Biochemist: Which surface of the target, a DUF424 domain-containing protein, does this minibinder cover?

Target: MAALVNGTTKTLSGSDPMPELLLNERDTAKGRLVSVCDADVLGEEFERGEVSLSIDPAFYDGPTADPQAVLDSLVRCDVANLVGNRAVGLAVEQGLVREESVLEFDGTRHAQLLRM

Starting binder: PPKITIPIGDFVDDDGPPYQKIEIDLNSKNKDLKILVLKKYYKYVFNKKLKKKIEKIIKLLEKRR

The two are predicted to dock like this:
Amino acid sequence: MAALVNGTTKTLSGSDPMPELLLNERDTAKGRLVSVCDADVLGEEFERGEVSLSIDPAFYDGPTADPQAVLDSLVRCDVANLVGNRAVGLAVEQGLVREESVLEFDGTRHAQLLRM
Amino acid sequence: PPKITIPIGDFVDDDGPPYQKIEIDLNSKNKDLKILVLKKYYKYVFNKKLKKKIEKIIKLLEKRR
Repeated sequence: MAALVNGTTKTLSGSDPMPELLLNERDTAKGRLVSVCDADVLGEEFERGEVSLSIDPAFYDGPTADPQAVLDSLVRCDVANLVGNRAVGLAVEQGLVREESVLEFDGTRHAQLLRM
Repeated sequence: PPKITIPIGDFVDDDGPPYQKIEIDLNSKNKDLKILVLKKYYKYVFNKKLKKKIEKIIKLLEKRR
């Protein structure tokens, strides 16, 4: 029952694996900073050999946003951090991030976007 | 074991927003992955002091090849 409390269990698909996107936007003294995170990786830690990536909720937690809202935010930012296969894939598909800039970890991907 | 933390999106003030970080265990034997990751991310580091530190680490790792 509580699982339905998420209210996200719409009958639309039992096999739709796409997580929600979390969008965090900050205006800083150095510019506009955006973070985008797949909801299912928030708070997790991933590794690739001797390298680890921690998905800090203090940095990434934020309201859900649809893909268009995420893309609109990314084109207006000075710096963005993206983590998760959906978040990174969206930016790569739209040409905002080059695939060679993506770092793959065991279970997720990370990329950074710099518009300055 | 010695680690380096690379702050990504380094808009850091004392009470500034948190940032994404990548940790690298420098004590491991496999240098190629460390070099790859350091080279991939150091260009997105705006803090000049940290950027120079990362460049020195890259050079040190490459010397031991």

Structural biologist: The binder's second strand pairs with the target's edge around E50 and S52. Its first helix lies against target V51, L103 and L114, while a loop reaches target K30 and F59. All structures and outcomes here are computed, not measured.

Biochemist: I'll name edits by binder position, and their contact partners by target position. Each design is compared with the incumbent, the best so far. Q20 touches L53, F59 and Y60, hydrogen-bonding to Y60 and the S54 backbone; V37 touches V51 and L103. What would you expect from Q20→Y + V37→M?

Structural biologist: Weaker binding, likely. No reliable pose emerges. Both replacements are larger and might crowd the interface, but neither is isolated.

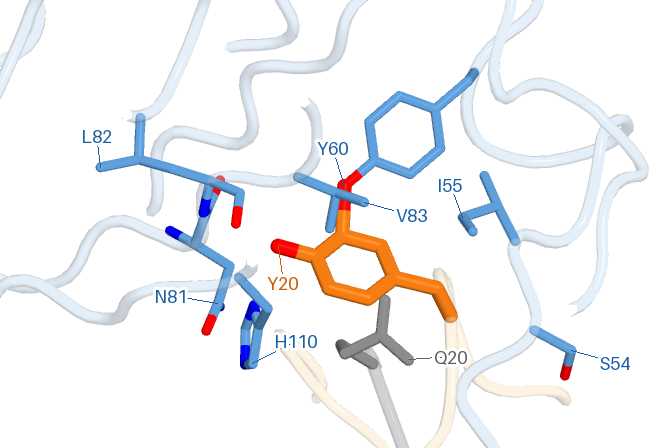
Q20→Y near target S54, Y60 and N81, with the old side chain gray, the new orange and target residues blue. Each close-up shows one of several predicted models, with close polar atoms joined by dashes; a bond that most other predictions lack is treated as absent in the text.

Biochemist: Y19 grazes F59, E23 pairs backbones with S52, and I24 rests on V51. Does binding rise after Y19→W + E23→N + I24→Y?

Structural biologist: No, it is predicted to fall, and the docking is uncertain. Tyrosine may be too bulky beside V51, though any of the edits could be responsible.

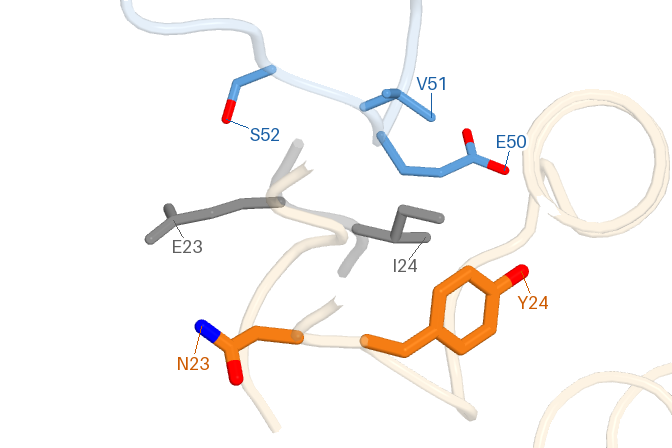
E23→N + I24→Y, overlaid on the earlier pose, with target E50, V51 and S52.

Biochemist: S28 touches E50. K40 and Y41 lie against L103, hydrogen-bonding to the E100 backbone and H110 respectively. Does S28→V + K40→R + Y41→R weaken or strengthen the grip?

Structural biologist: It weakens the predicted grip, leaving no dependable pose. Neighboring arginines may suit the greasy L103 poorly, but that is a guess.

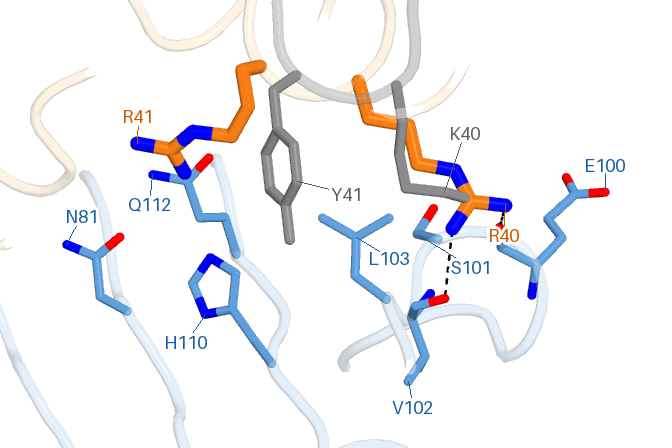
K40→R + Y41→R around target E100, L103 and H110.

Biochemist: E23 and D25 pair backbones with S52 and E50; N27 has no steady partner. Does E23→T + D25→L + N27→S bind more tightly or loosely?

Structural biologist: More tightly in the model, so this becomes the incumbent. The pairing persists, L25 leans against E50, and S27 hydrogen-bonds to it. Threonine suits strands, and shedding acids near E50 may ease repulsion, though the credit is shared.

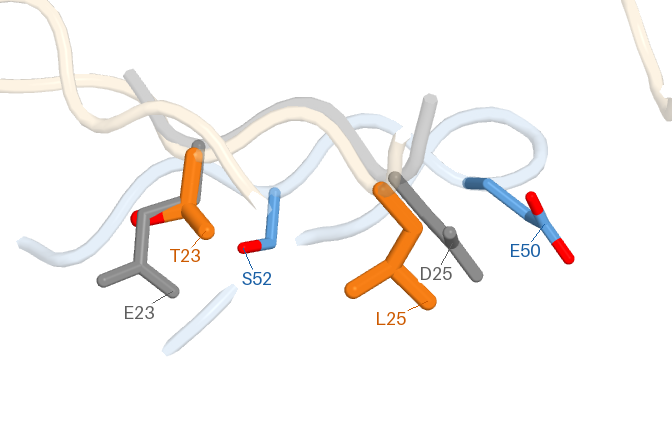
E23→T + D25→L beside target E50 and S52.

Biochemist: F11 contacts K30, G31, D78 and V79; K21 brushes S52, L53 and S54; K29 touches E50. Would you call F11→T + K21→I + K29→H stronger or weaker?

Structural biologist: Weaker, by prediction. The binder docks differently: T11 only grazes F59, and I21 and H29 have no steady partners. Losing positive charge near E50 may contribute.

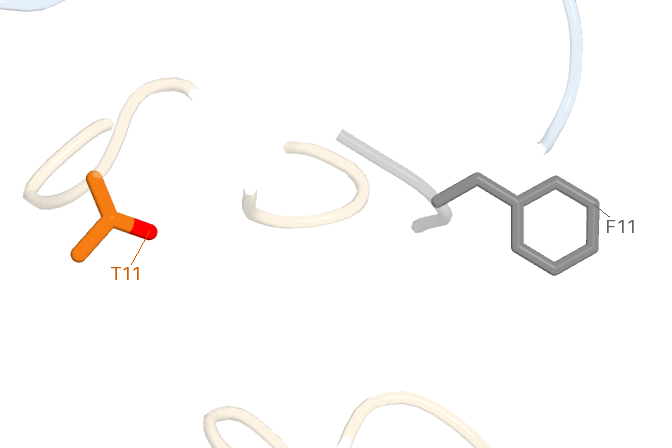
F11→T, with the old binder overlaid on the new pose and no target residue close enough to draw.

Biochemist: Y41 lies against L103 and H110, hydrogen-bonding to the latter. Should we expect Y41→Q to improve the binder?

Structural biologist: Yes, improvement is expected, and the edit stays. Q41 hydrogen-bonds to Q112, while binder I8 gains contact with F59 and Y60. A slimmer, neutral side chain may let the binder settle better.

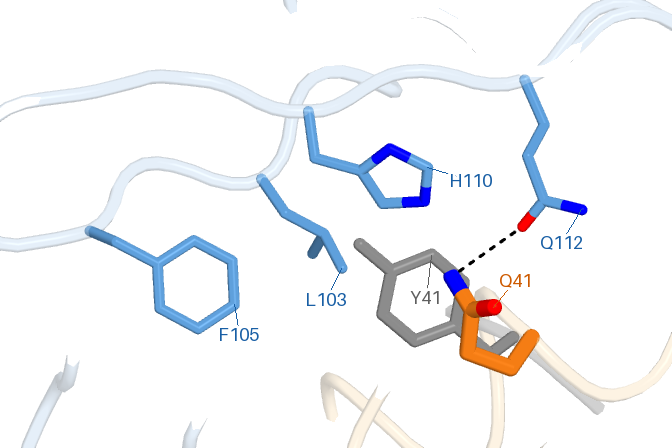
Y41→Q among target L103, H110 and Q112.

Biochemist: V37 sits against V51 and L103. What would you expect from V37→A?

Structural biologist: Much weaker predicted binding, with no trustworthy pose. Alanine probably leaves this hydrophobic patch underfilled.

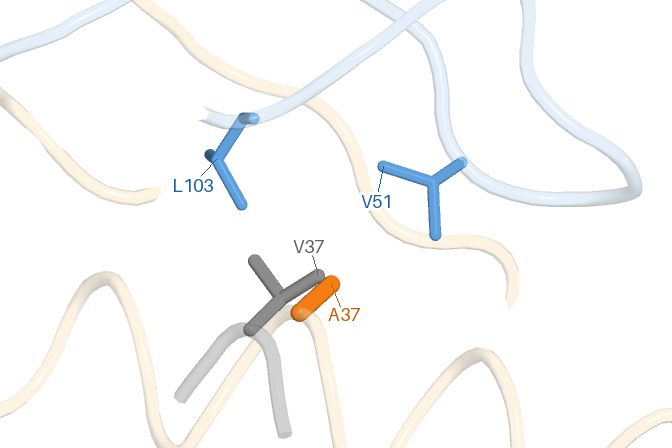
V37→A beside target V51 and L103.

Biochemist: F11 now touches K30 and V79, and Y44 covers Q112 and L114. Does binding rise after F11→N + Y44→W?

Structural biologist: No, it falls sharply in the prediction. N11 has no steady contact. W44 keeps the old partners, reaches V79 and hydrogen-bonds to Q112, but the pose shifts and binder K21 loses its bond to Q112. The larger ring may displace the binder, though it isn't tested alone.

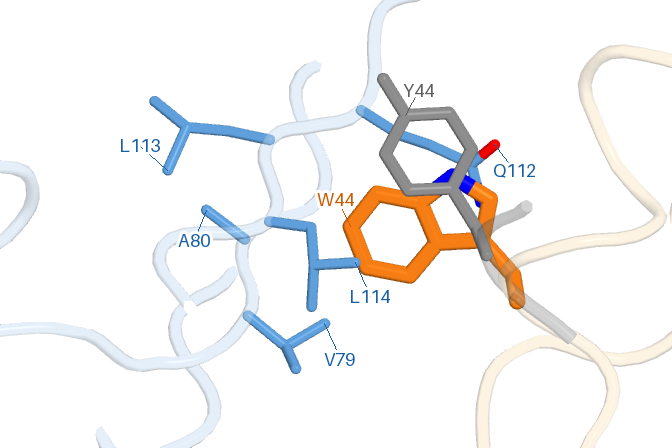
Y44→W near target V79, Q112 and L114.

Biochemist: S28 now lacks a steady partner; K40 touches L103 and bonds to the E100 backbone. Does S28→D + K40→Q weaken or strengthen the grip?

Structural biologist: It strengthens the modelled grip, and both edits carry forward. Q40 keeps the lysine's contacts and D28 makes no steady ones, so the contacts don't explain the gain.

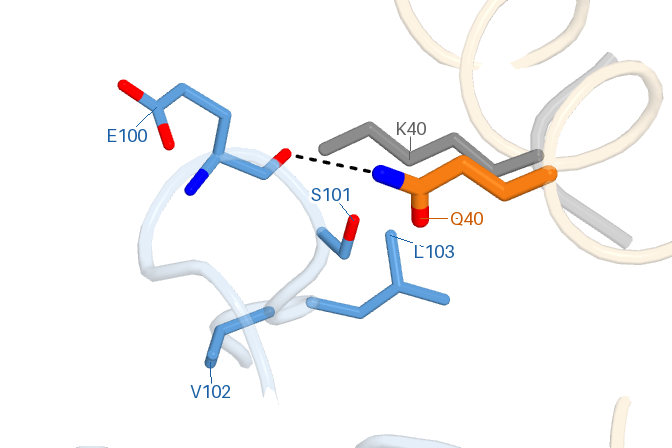
K40→Q beside target E100 and L103.

Biochemist: N30 hydrogen-bonds to the E50 backbone, and Y44 rests on Q112 and L114. Does N30→Q + Y44→F bind more tightly or loosely than the incumbent?

Structural biologist: Far more loosely, the prediction says, without a credible pose. Glutamine may overshoot the backbone bond, and phenylalanine lacks tyrosine's hydroxyl; either could matter.

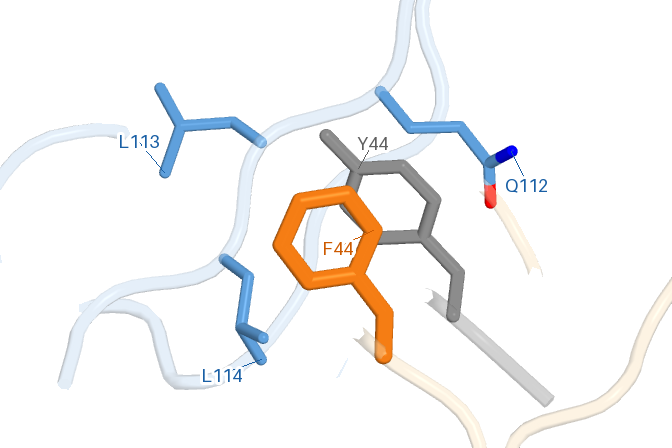
Y44→F, overlaid on the earlier pose, with target Q112 and L114.

Biochemist: V37 touches V51 and L103, while F46 only skims L114. Is V37→A + F46→W stronger or weaker?

Structural biologist: Much weaker, as computed. A37 still reaches both partners and W46 presses on L114, but binder K21 loses its bond to Q112. The bigger ring apparently cannot make up for the smaller side chain at 37.

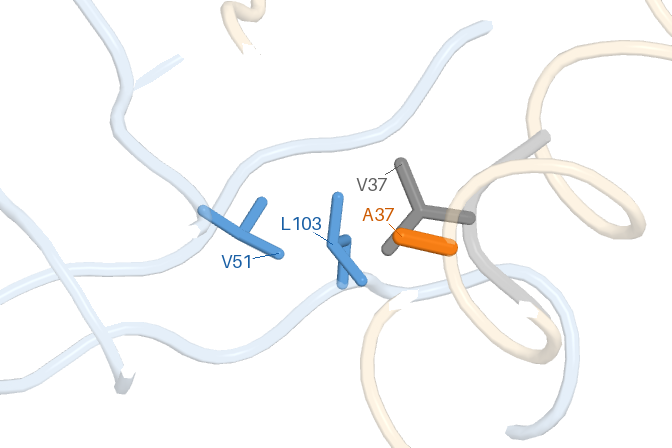
V37→A with target V51 and L103.

Biochemist: I4 has no steady target contact; F11 lies against K30, G31, L33 and V79. Should we expect improvement from I4→F + F11→E?

Structural biologist: Yes, improvement is expected, making this the incumbent. E11 touches T28 and L33, and F4 stays off the interface. Glutamate may suit the nearby target K30, although no salt bridge appears, or F4 may help the fold.

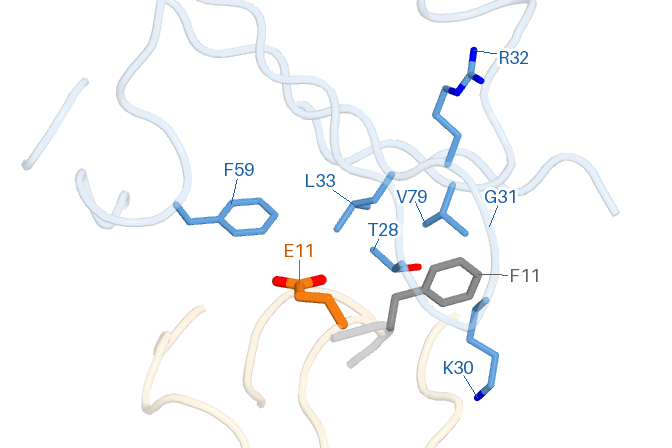
F11→E near target T28, K30 and L33.

Biochemist: K21 pairs backbones with S54 and hydrogen-bonds to Q112. What would you expect from K21→R?

Structural biologist: Weaker binding, likely. R21 keeps the pairing but trades Q112 for a salt bridge with D56. The pose shifts and binder I8 leaves Y60 and N81, so the bridge seems to cost more than it returns.

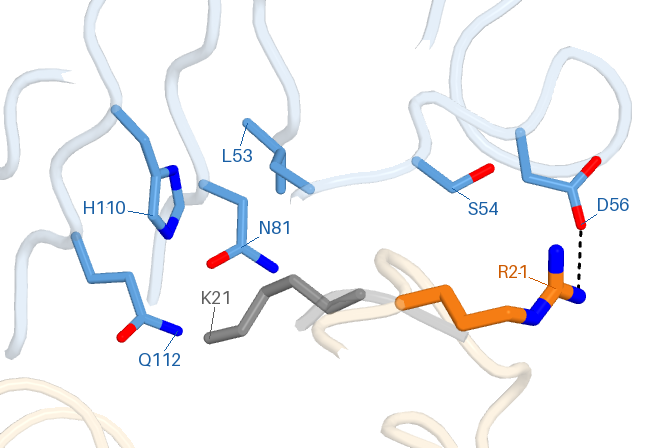
K21→R among target S54, D56 and Q112.

Biochemist: I8 nestles against F59, Y60 and N81. Does binding rise after I8→V?

Structural biologist: No, predicted binding falls. V8 touches D56 and F59 in a shifted pose, and binder Y19 loses A58 and F59. Isoleucine's extra carbon probably helps seat the loop.

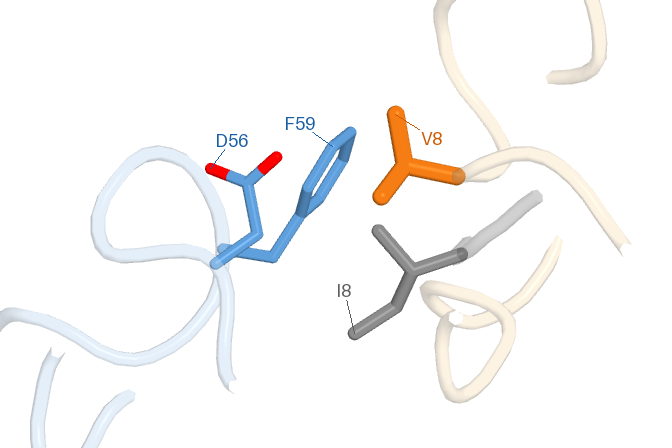
I8→V, with the old binder overlaid on the new pose, near target D56 and F59.

Biochemist: N30 touches G49 and bonds to the E50 backbone; K31 has no steady partner. Does N30→Q + K31→L weaken or strengthen the grip?

Structural biologist: It greatly weakens the predicted grip, and no convincing pose forms. Suspicion falls on Q30, though L31 could disturb the binder itself.

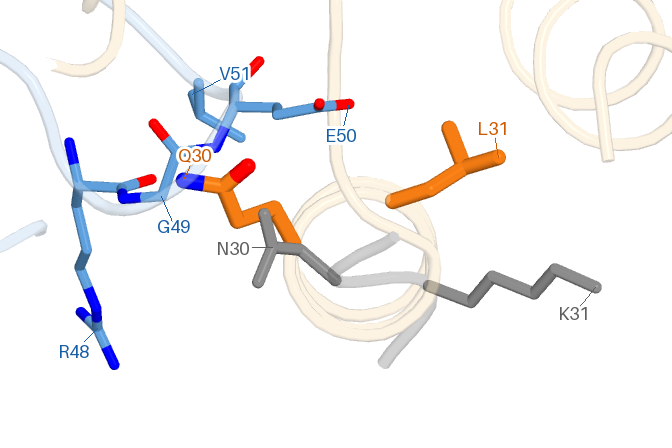
N30→Q + K31→L, overlaid on the earlier pose, near target G49 and E50.

Biochemist: Take that same N30 with K53, which has no steady target contact. Does N30→Q + K53→E bind more tightly or loosely?

Structural biologist: Far more loosely in the model, again with uncertain docking. The recurrence suggests that asparagine's shorter reach fits the E50 backbone better.

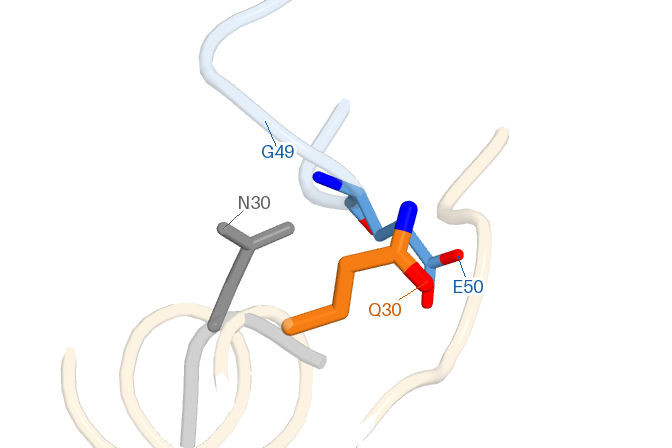
N30→Q, overlaid on the earlier pose, beside target G49 and E50.

Biochemist: D15 has no steady partner, N30 holds G49 and E50, and Y44 covers Q112 and L114. Is D15→P + N30→Q + Y44→F stronger or weaker?

Structural biologist: Predicted to be much weaker, with no reliable pose. Proline doesn't rescue the other edits. Every design carrying Q30 fares badly, although that edit never appears alone.

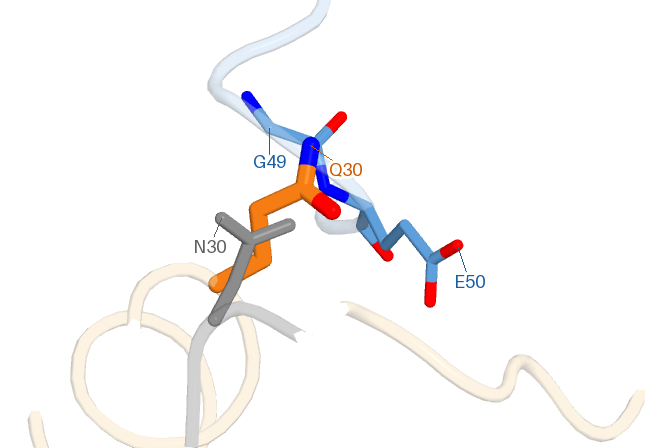
N30→Q, overlaid on the earlier pose, against target G49 and E50.

Biochemist: D10, initially salt-bridged to target K30, now just brushes it. Should we expect improvement from D10→Q?

Structural biologist: No, expect a steep decline. Q10 has no steady contact, and binder I8 loses F59, Y60 and N81. Aspartate may shape the loop or attract K30 from a distance.

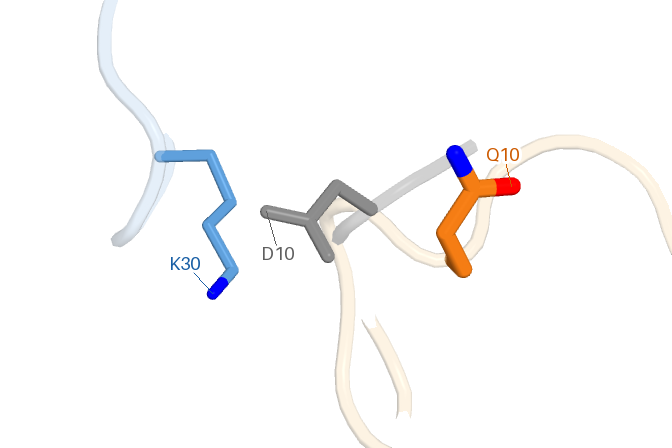
D10→Q near target K30.

Biochemist: Which design is best overall?

Structural biologist: The one carrying I4→F + F11→E + E23→T + D25→L + N27→S + S28→D + K40→Q + Y41→Q. It is predicted to bind far better than the start, with a confidently modelled interface.

Its sequence: PPKFTIPIGDEVDDDGPPYQKITILLSDKNKDLKILVLKQQYKYVFNKKLKKKIEKIIKLLEKRR

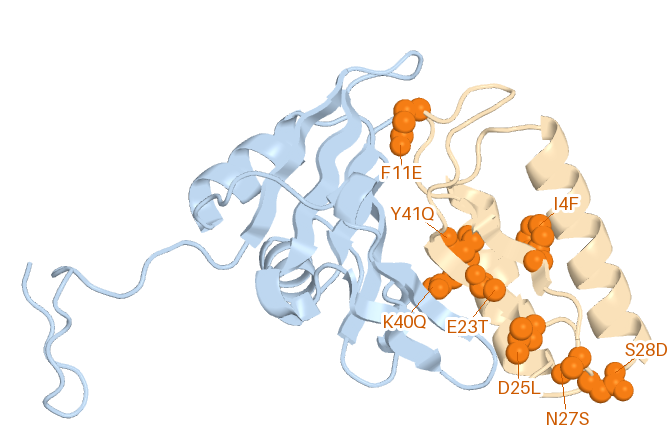
The final complex, with the target pale blue, the binder pale orange and changed side chains as orange spheres.

Biochemist: What does this target want from a binder?

Structural biologist: The predictions favor a strand pairing binder K21, T23 and L25 with target S54, S52 and E50. Around target E50, they favor binder S27 and N30 as short polar partners, with K29 and K34 supplying positive charge.

For packing, they favor binder I8 against target F59 and Y60, binder I24 and V37 against target V51, and binder Y44 and F46 over target L114. Near target K30, they favor aspartate at binder 10 and accept glutamate at 11. Glutamines suit binder 40 and 41, although Q41's bond to target Q112 doesn't persist in the final model.

They disfavor shrinking binder I8 or V37, neutralizing D10, replacing K21 with arginine and, less certainly, lengthening N30 or altering Y44. An added contact is no sure gain when the rest of the binder has to move to make it.